The target is a DUF3558 domain-containing protein from Dactylosporangium, possibly just one domain of it.

Target sequence: MTLRTAVLSASVLLALAGCGDDPSGQAQQAETKRNGGLYDAVDVCGLATDDQLKAALGEAPGTKERRDTDSLKACAVDGASGDFYLFMVLVRPSMGAAQQVAYDKNAAKDAKSIDATTFSSVSDGEAHVETANGELVVRVSLVYYQDGGSITDGPAVVGRLHTLLGAITRKT

Starting minibinder, 78 residues: MEELEKALERAIDIAEKEGDTESLKIAIVLYKILKKLIKKTNSPKLKEIYRRVYKFIYIMLYDYKLSDDYEFFLSILR

Modelled complex:
């Protein structure tokens, strides 16, 4: 798995190198947000207030659980009902954030563009919004437990998740 | 019933600590057991364990979205 990711990383770096007209490398680099270093120390559970979590969940937040893996940093937040949870994710992708979002959108079922860098996807058990922000991908999902029911108003849930996505993006 | 709850809790504790493919397979077995148990009883502790197991599987599958095993593991949560 890691070797395949490394190959994609090399492709992304070559694309960036191809843009080089270097009268001022700092000026061109300044137009690209360089927030990748934030990833190393971030606690995703600290990127949203309880009021923002409540607004996204549609109910009071319960337990917050930091859930980092080799490939992502995340926070899972139960809704007080116990029917569903919020999953907030940061990724520092080797292929570049915009390219990773495009790849994710093509893999998602029934993905809908919200803007040039942002998409949503809705199923019975999960609503997902995702955007590129500089060097990072930001994702927010609402996930139903099997015994908790399902999403009945996809657009409303997407709207709430998109608001939280914006709040997290402003902190990255 | 209390002894069963403690055994299931210990099993998910271990799976979460190890966090590998074998732990995912164990968590899926726990999930199938817990799905049946929570339908038969109103134990708040079993529901807590069930939710932990569900989230563990979901998060592991989320990580596996870039792997050949993703669709197989996703089908098990149903």
């Amino acid at each position: 798995m890691t070797l395949r990711t490394a190959v994609l990383s090399a492709s992304v770096l070559l694309a960036l190198a191809g843009c080089g007209d270097d009268p001022s490398g700092q000026a061109q680099q300044a137009e690209t947000k360089r927030n990748g270093g934030l990833y190393d120390a971030v606690d995703v559970c600290g990127l949203a207030t309880d009021d923002q979590l409540k607004a996204a969940l549609g109910e009071a937040p319960g337990t917050k659980e930091r859930r980092d893996t080799d490939s992502l940093k995340a926070c899972a937040v139960d809704g007080a009902s116990g029917d569903f949870y919020l999953f907030m994710v940061l990724v520092r992708p080797s292929m570049g954030a915009a390219q990773q979002v495009a790849y994710d959108k093509n893999a998602a079922k029934d993905a809908k563009s919200i803007d040039a860098t942002t998409f949503s996807s809705v199923s019975d058990g999960e609503a997902h919004v995702e955007t590129a922000n500089g060097e990072l991908v930001v994702r927010v999902s609402l996930v139903y437990y099997q015994d908790g029911g399902s999403i009945t108003d996809g657009p409303a849930v997407v709207g709430r998740l998109h608001t939280l996505l914006g709040a997290i993006t402003r902190k990255t | 019933m209390e002894e069963l709850e403690k055994a299931l809790e210990r099993a998910i504790d271990i799976a979460e600590k190890e966090g590998d493919t074998e732990s995912l397979k164990i968590a899926i077995v726990l999930y199938k057991i817990l799905k049946k148990l929570i339908k038969k009883t109103n134990s708040p502790k079993l529901k807590e364990i069930y939710r932990r197991v569900y989230k563990f599987i979901y998060i592991m599958l989320y990580d596996y979205k870039l792997s050949d095993d993703y669709e197989f593991f996703l089908s098990i949560l149903r």

Every structure and binding outcome here is a computational prediction, and none comes from an assay.

The binder lays helix 3 across the target's strands and neighboring loops. Binder Y54, Y58, I59 and Y62 cover a surface that includes target Y85, F87, V89 and Y145. Binder K55 pairs with target E65 and D78, and binder E16 with target R67, while helix 2 reaches target Q146 and D147. Each round mutates the binder's parent sequence, meaning the best design so far.

Problem 1. In helix 3, R51 hydrogen-bonds to the backbone of target G82, and K55 forms salt bridges with target E65 and D78. Loop residue D68 only grazes the target. Is R51I/K55V/D68K a gain or a loss for binding?

Solution. A large predicted loss, with no reliable binding pose. Short hydrocarbon side chains at 51 and 55 cannot supply those polar interactions, a likely cause, although the mutations are not tested separately.

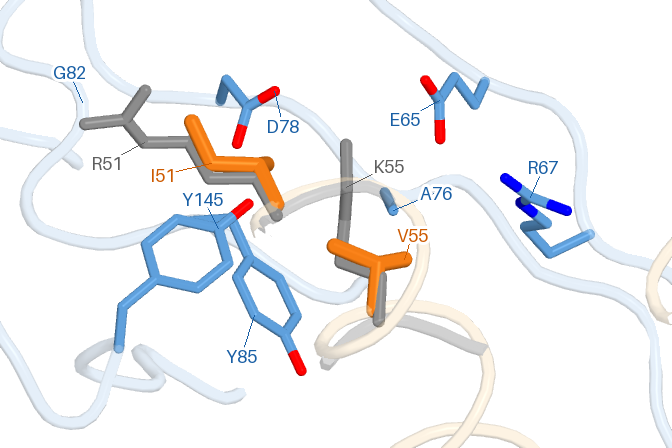
K55V and R51I, overlaid on the parent's pose near target E65, D78, G82 and Y145, with old side chains gray, new ones orange and target residues blue. Throughout, dashed lines are the polar contacts of just the one model drawn; only those that persist from model to model count as bonds in the text.

Problem 2. Binder Y54 rests against target Y85, Y145 and Q146 and hydrogen-bonds to the backbone of target Y144. The binder's terminal R78 makes a backbone hydrogen bond to target Q146. Should Y54M/R78G be a worry?

Solution. Yes, binding is predicted to worsen. The binder shifts, and M54 keeps target Y145 and Q146 and picks up L3, but loses Y85 and the hydrogen bond. The bond from position 78 also goes. Methionine probably cannot replace a ring that both packs and donates a hydrogen bond.

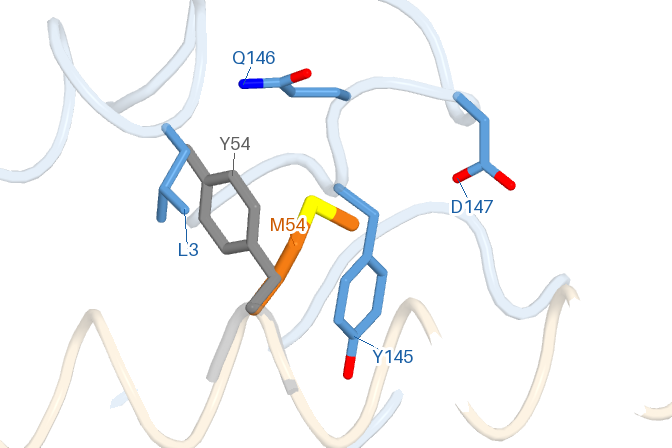
Y54M beside target L3, Y145 and Q146, with the old binder overlaid on the new pose.

Problem 3. Binder E16 pairs with target R67, and K35 in helix 2 leans on target Q146. Binder Y62 covers target L72, F87 and V89 and hydrogen-bonds to R139. What is the expected effect of E16Y/K35L/Y62D?

Solution. It is expected to diminish binding sharply, and no credible pose emerges. Aspartate puts a small, charged group against a largely hydrophobic patch, which plausibly compounds the loss of E16's salt bridge.

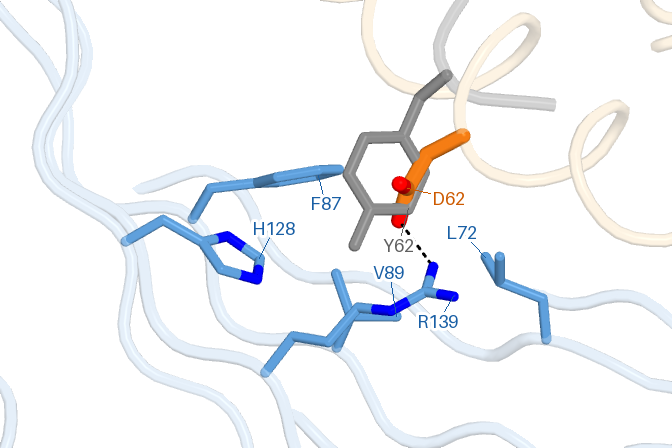
Y62D with target L72, F87, V89 and R139.

Problem 4. Binder Y58 packs against target Y85, F87 and V143 and hydrogen-bonds to E126. K65, at the end of helix 3, has no lasting contact, and D68 brushes target R4. True or false: Y58H/K65Y/D68L and the parent bind about equally?

Solution. False; the variant is predicted to bind better and becomes the parent sequence. In a shifted pose, H58 retains the packing on target Y85, F87 and V143 and now hydrogen-bonds to Y85. Binder L68 bonds through its backbone to target R139, while Y65 stays unengaged. These new bonds may outweigh those that binder Y50 and R78 lose to target Q146.

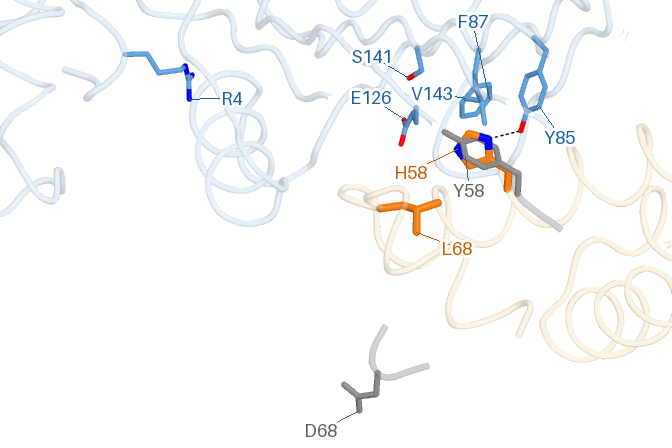
Y58H and D68L with target Y85, F87, E126 and V143.

Problem 5. Binder I38, in helix 2, skims target D147, and H58 is hydrogen-bonded to target Y85. Does I38F/H58M strengthen the binder's hold?

Solution. No, predicted binding gets much weaker. F38 reaches target Y145 and D147, but M58 keeps only F87. The binder moves, making new polar contacts while breaking those of its E16, Y31 and Y54. Losing histidine's polar ring may unsettle the center of the interface.

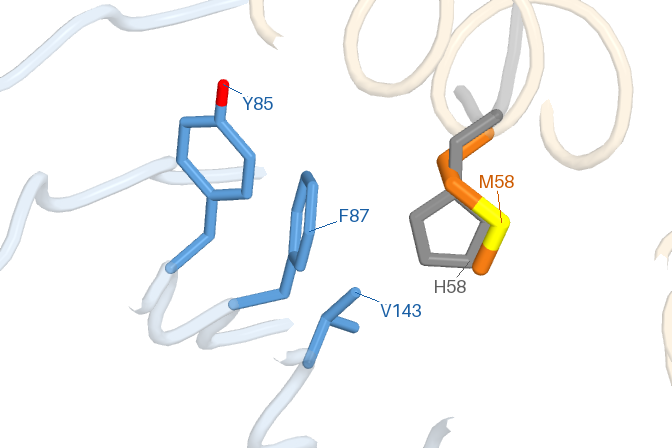
H58M with target Y85, F87 and V143.

Problem 6. Binder Y50, in helix 3, lies against target Y145, while loop residue D69 has no steady partner. Would you call Y50W/D69T a gain or a loss?

Solution. Seemingly neither; the prediction is a wash, and the parent stays. W50 adds target D147, and T69 hydrogen-bonds to target Q100 and touches Y103. Binder Y65 also engages, but the shift costs binder Y54 and Y70 some packing, so the changes may cancel.

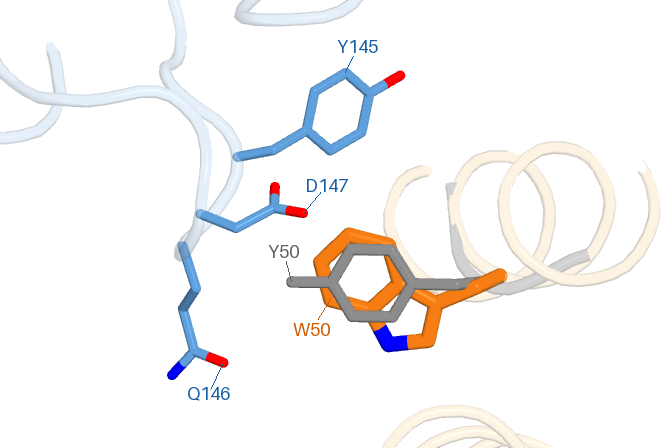
Y50W with target Y145, Q146 and D147.

Problem 7. Binder Y50 touches target Y145, and Y54 spans target Y85, Y145 and Q146 while bonding to the Y144 backbone. Is Y50W/Y54L cause for concern?

Solution. Yes, modelled binding worsens. W50 touches target D147, and L54 retains only Y145. Since Y50W is tolerated alongside D69T, suspicion falls on leucine, which lacks tyrosine's reach and hydroxyl.

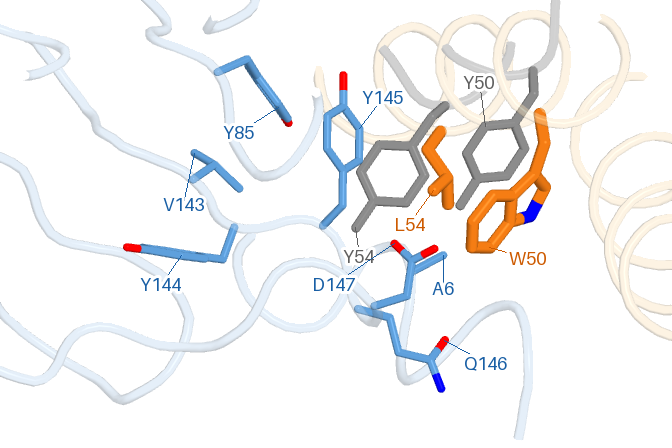
Y54L and Y50W with target Y85, Y144, Y145 and D147.

Problem 8. Binder H58 sits on target Y85, F87 and V143, and loop residue L66 lightly meets target Q100 and D104. In brief, what should H58L/L66H do?

Solution. It is expected to diminish binding greatly. L58 makes only glancing contact with target Y85 and V143, and H66 remains marginal. Together with the methionine result, this suggests that hydrophobicity alone is insufficient at 58, where a flat ring with a polar group fits better.

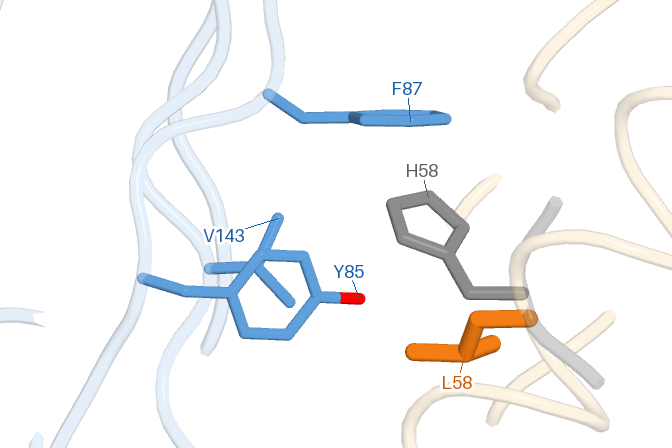
H58L with target Y85, F87 and V143.

Problem 9. In helix 3, R52 lies near the similarly charged target R67, and D63 hydrogen-bonds to target T69 and S71. Binder D69 is unengaged. True or false: R52E/D63P/D69S leaves binding about the same?

Solution. False; the variant is predicted to bind far worse, without a dependable pose. Glutamate could relieve the repulsion, but proline removes D63's hydrogen-bonding side chain and may distort the helix.

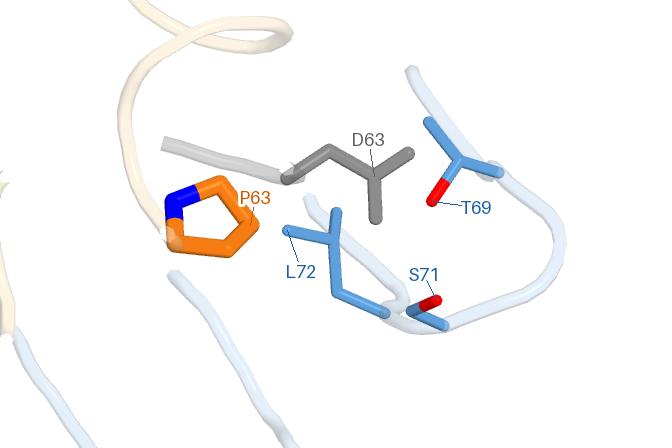
D63P overlaid on the parent's pose, near target T69, S71 and L72.

Problem 10. In the loop after helix 3, L66 grazes target Q100 and D104, and D69 holds no consistent contact. Does L66N/D69L tighten binding?

Solution. No, computed binding is much weaker. Neither new residue engages the target, and binder K35 and R78 actually gain contacts. The contacts do not explain this result.

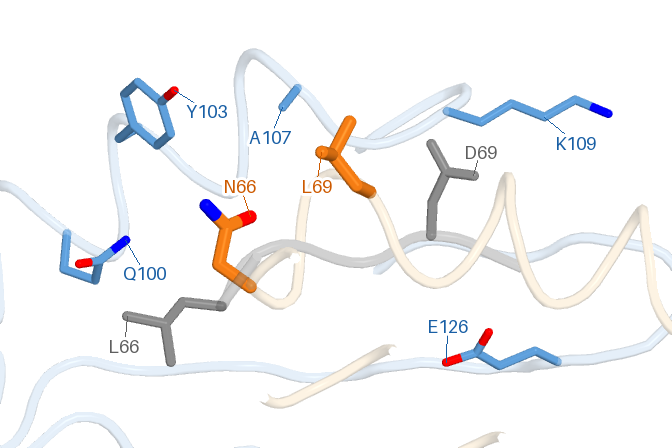
L66N and D69L with target Q100, Y103 and A107.

Problem 11. Binder Y31, in helix 2, hydrogen-bonds to target Q146. Binder R51 and Y54 bond to the backbones of target G82 and Y144, respectively, and both touch Y145. Is Y31H/R51Y/Y54L a gain or a loss?

Solution. A heavy predicted loss, with no trustworthy pose. Disturbing several hydrogen bonds around the same part of the target probably removes an anchor, though no single mutation can be blamed.

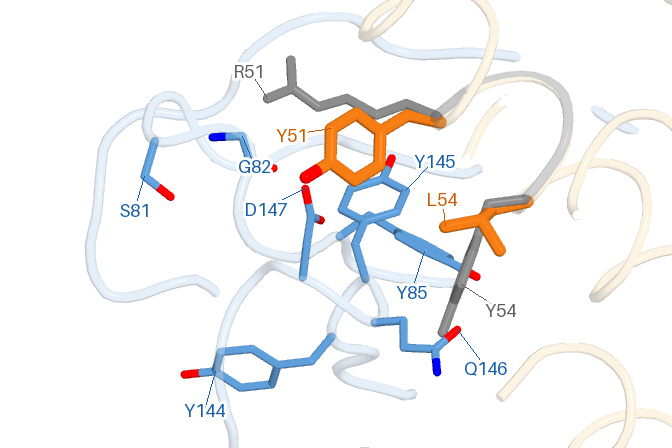
R51Y and Y54L overlaid on the parent's pose, near target G82, Y85, Y144 and Y145.

Problem 12. Binder I59, in helix 3, contacts target R67 and F87, while loop residue S67 just reaches target D104 and R139. Should we worry about I59F/S67F?

Solution. No, the prediction is enhanced binding, and this becomes the parent sequence. F59 keeps the old partners and adds target D68, T69, L72 and A74. Binder F67 settles against target V91, Q100, D104 and V137. Both rings appear to cover surface that the smaller side chains leave open, and either could drive the gain.

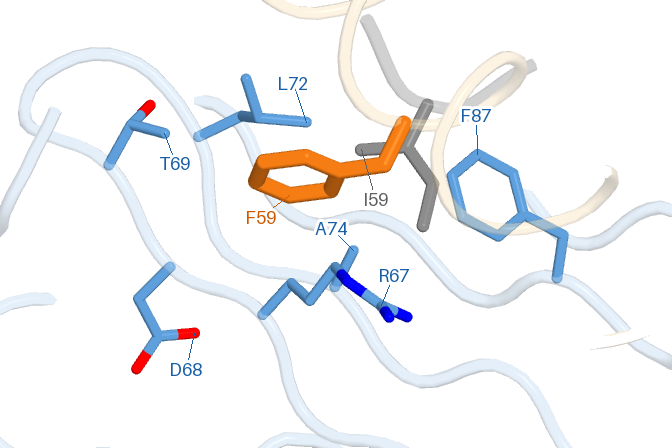
I59F with target R67, T69, L72, A74 and F87.

Problem 13. Binder F59 and Y62 both rest on target L72 and F87, and Y62 also bonds to target R139. What effect is expected from F59K/Y62R?

Solution. Binding is expected to fall steeply, and no convincing pose is found. The mutations likely strip aromatic cover from a hydrophobic patch while bringing positive charge close to target R67 and R139.

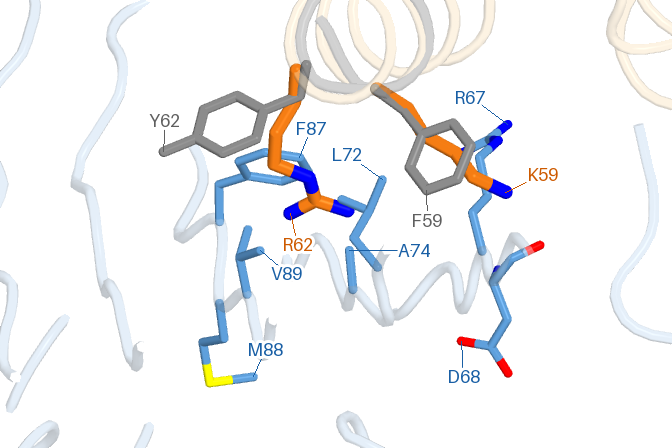
Y62R and F59K overlaid on the parent's pose, near target R67, L72, F87 and V89.

Problem 14. Binder Y54 packs between target Y85, Y145 and Q146 and bonds to Y144. L77, in helix 4, brushes target Q146, and binder R78 is free. True or false: Y54I/L77H/R78M binds about as well as the parent?

Solution. False; it is predicted to bind far worse. In a shifted pose, I54 keeps target Y85 and Y145 but loses Q146 and the hydrogen bond, while H77 and M78 offer little. An aliphatic residue again seems a poor substitute for this tyrosine.

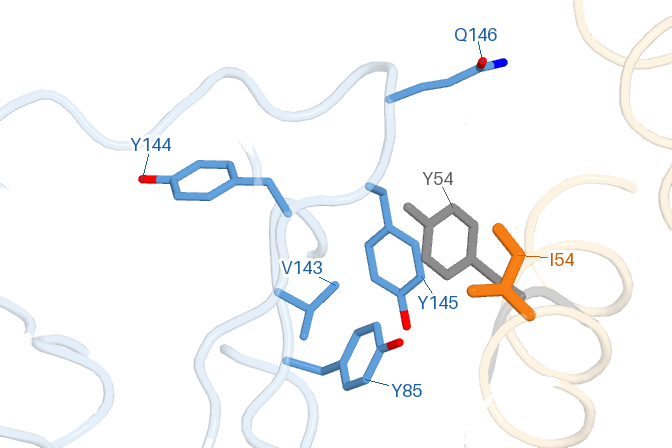
Y54I with target Y85, Y144, Y145 and Q146.

Problem 15. Binder K55 pairs with target E65 and D78 and lies against Y85 and Y145. Y70, in helix 4, touches target E126. Does K55R/Y70H strengthen the hold?

Solution. Yes, modelled binding strengthens, and the variant becomes the parent sequence. R55 preserves the salt bridges and adds a hydrogen bond to target Y145. H70 hydrogen-bonds to target E126 and touches G125. As the pose adjusts, binder L66 bonds through its backbone to target R139, and F67 moves toward target A107. Adding hydrogen bonds while keeping the charge pairing probably helps.

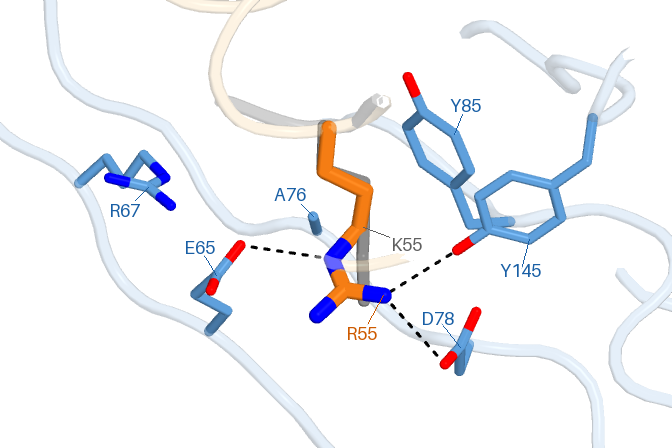
K55R with target E65, D78, Y85 and Y145.

Problem 16. Binder Y54 nestles among target Y85, Y144, Y145 and Q146, and F56, also in helix 3, skims target R67. Is Y54R/F56I a gain or a loss?

Solution. A large predicted loss. I56 packs against target R67, but R54 keeps only Y145, and the shifted binder loses the bonds from its Y31 and K35 to target Q146. Arginine can donate hydrogen bonds, yet apparently cannot reproduce tyrosine's fit.

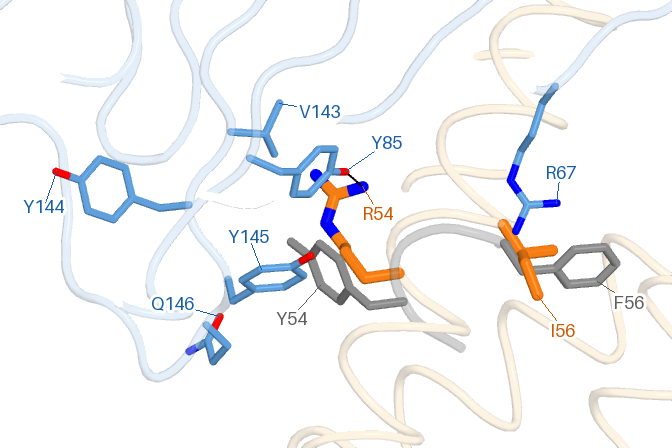
Y54R and F56I with target R67, Y85, Y145 and Q146.

The best design comes from round 15 and carries K55R/Y58H/I59F/K65Y/S67F/D68L/Y70H. It is predicted to bind far better than the start, with a confidently modelled interface.

Final sequence: MEELEKALERAIDIAEKEGDTESLKIAIVLYKILKKLIKKTNSPKLKEIYRRVYRFIHFMLYDYYLFLDHEFFLSILR

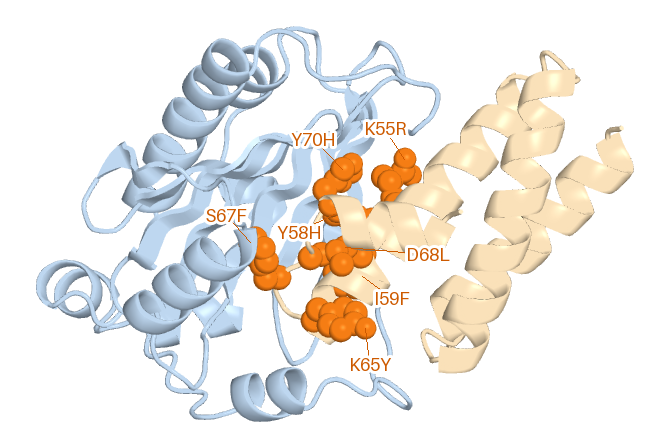
The final complex, with the target pale blue, the binder pale orange and side chains that differ from the start as orange spheres.

The predictions favor an interface carried by helix 3, with the caveat that every mutation is tested in combination. At binder position 54 they favor tyrosine, which packs against target Y85 and Y145 and bonds to the Y144 backbone. Position 58 suits a polar ring, with histidine bonding to target Y85. Phenylalanine at 59 and tyrosine at 62 cover the hydrophobic patch around target L72 and F87.

Around this core, the predictions favor a long cation at 55, arginine in the best design, facing target E65 and D78. They also favor keeping binder R51 by target G82, D63 by target T69, and Y31 and K35 by target Q146. Binder F67 extends the packing to target D104, A107, A108 and H128, and binder H70 bonds to target E126.

The changes to avoid, on these predictions, are aliphatic replacements at 54, 55 or 58, arginine at 54, charges at 59 or 62, proline at 63, and polar replacements for L66.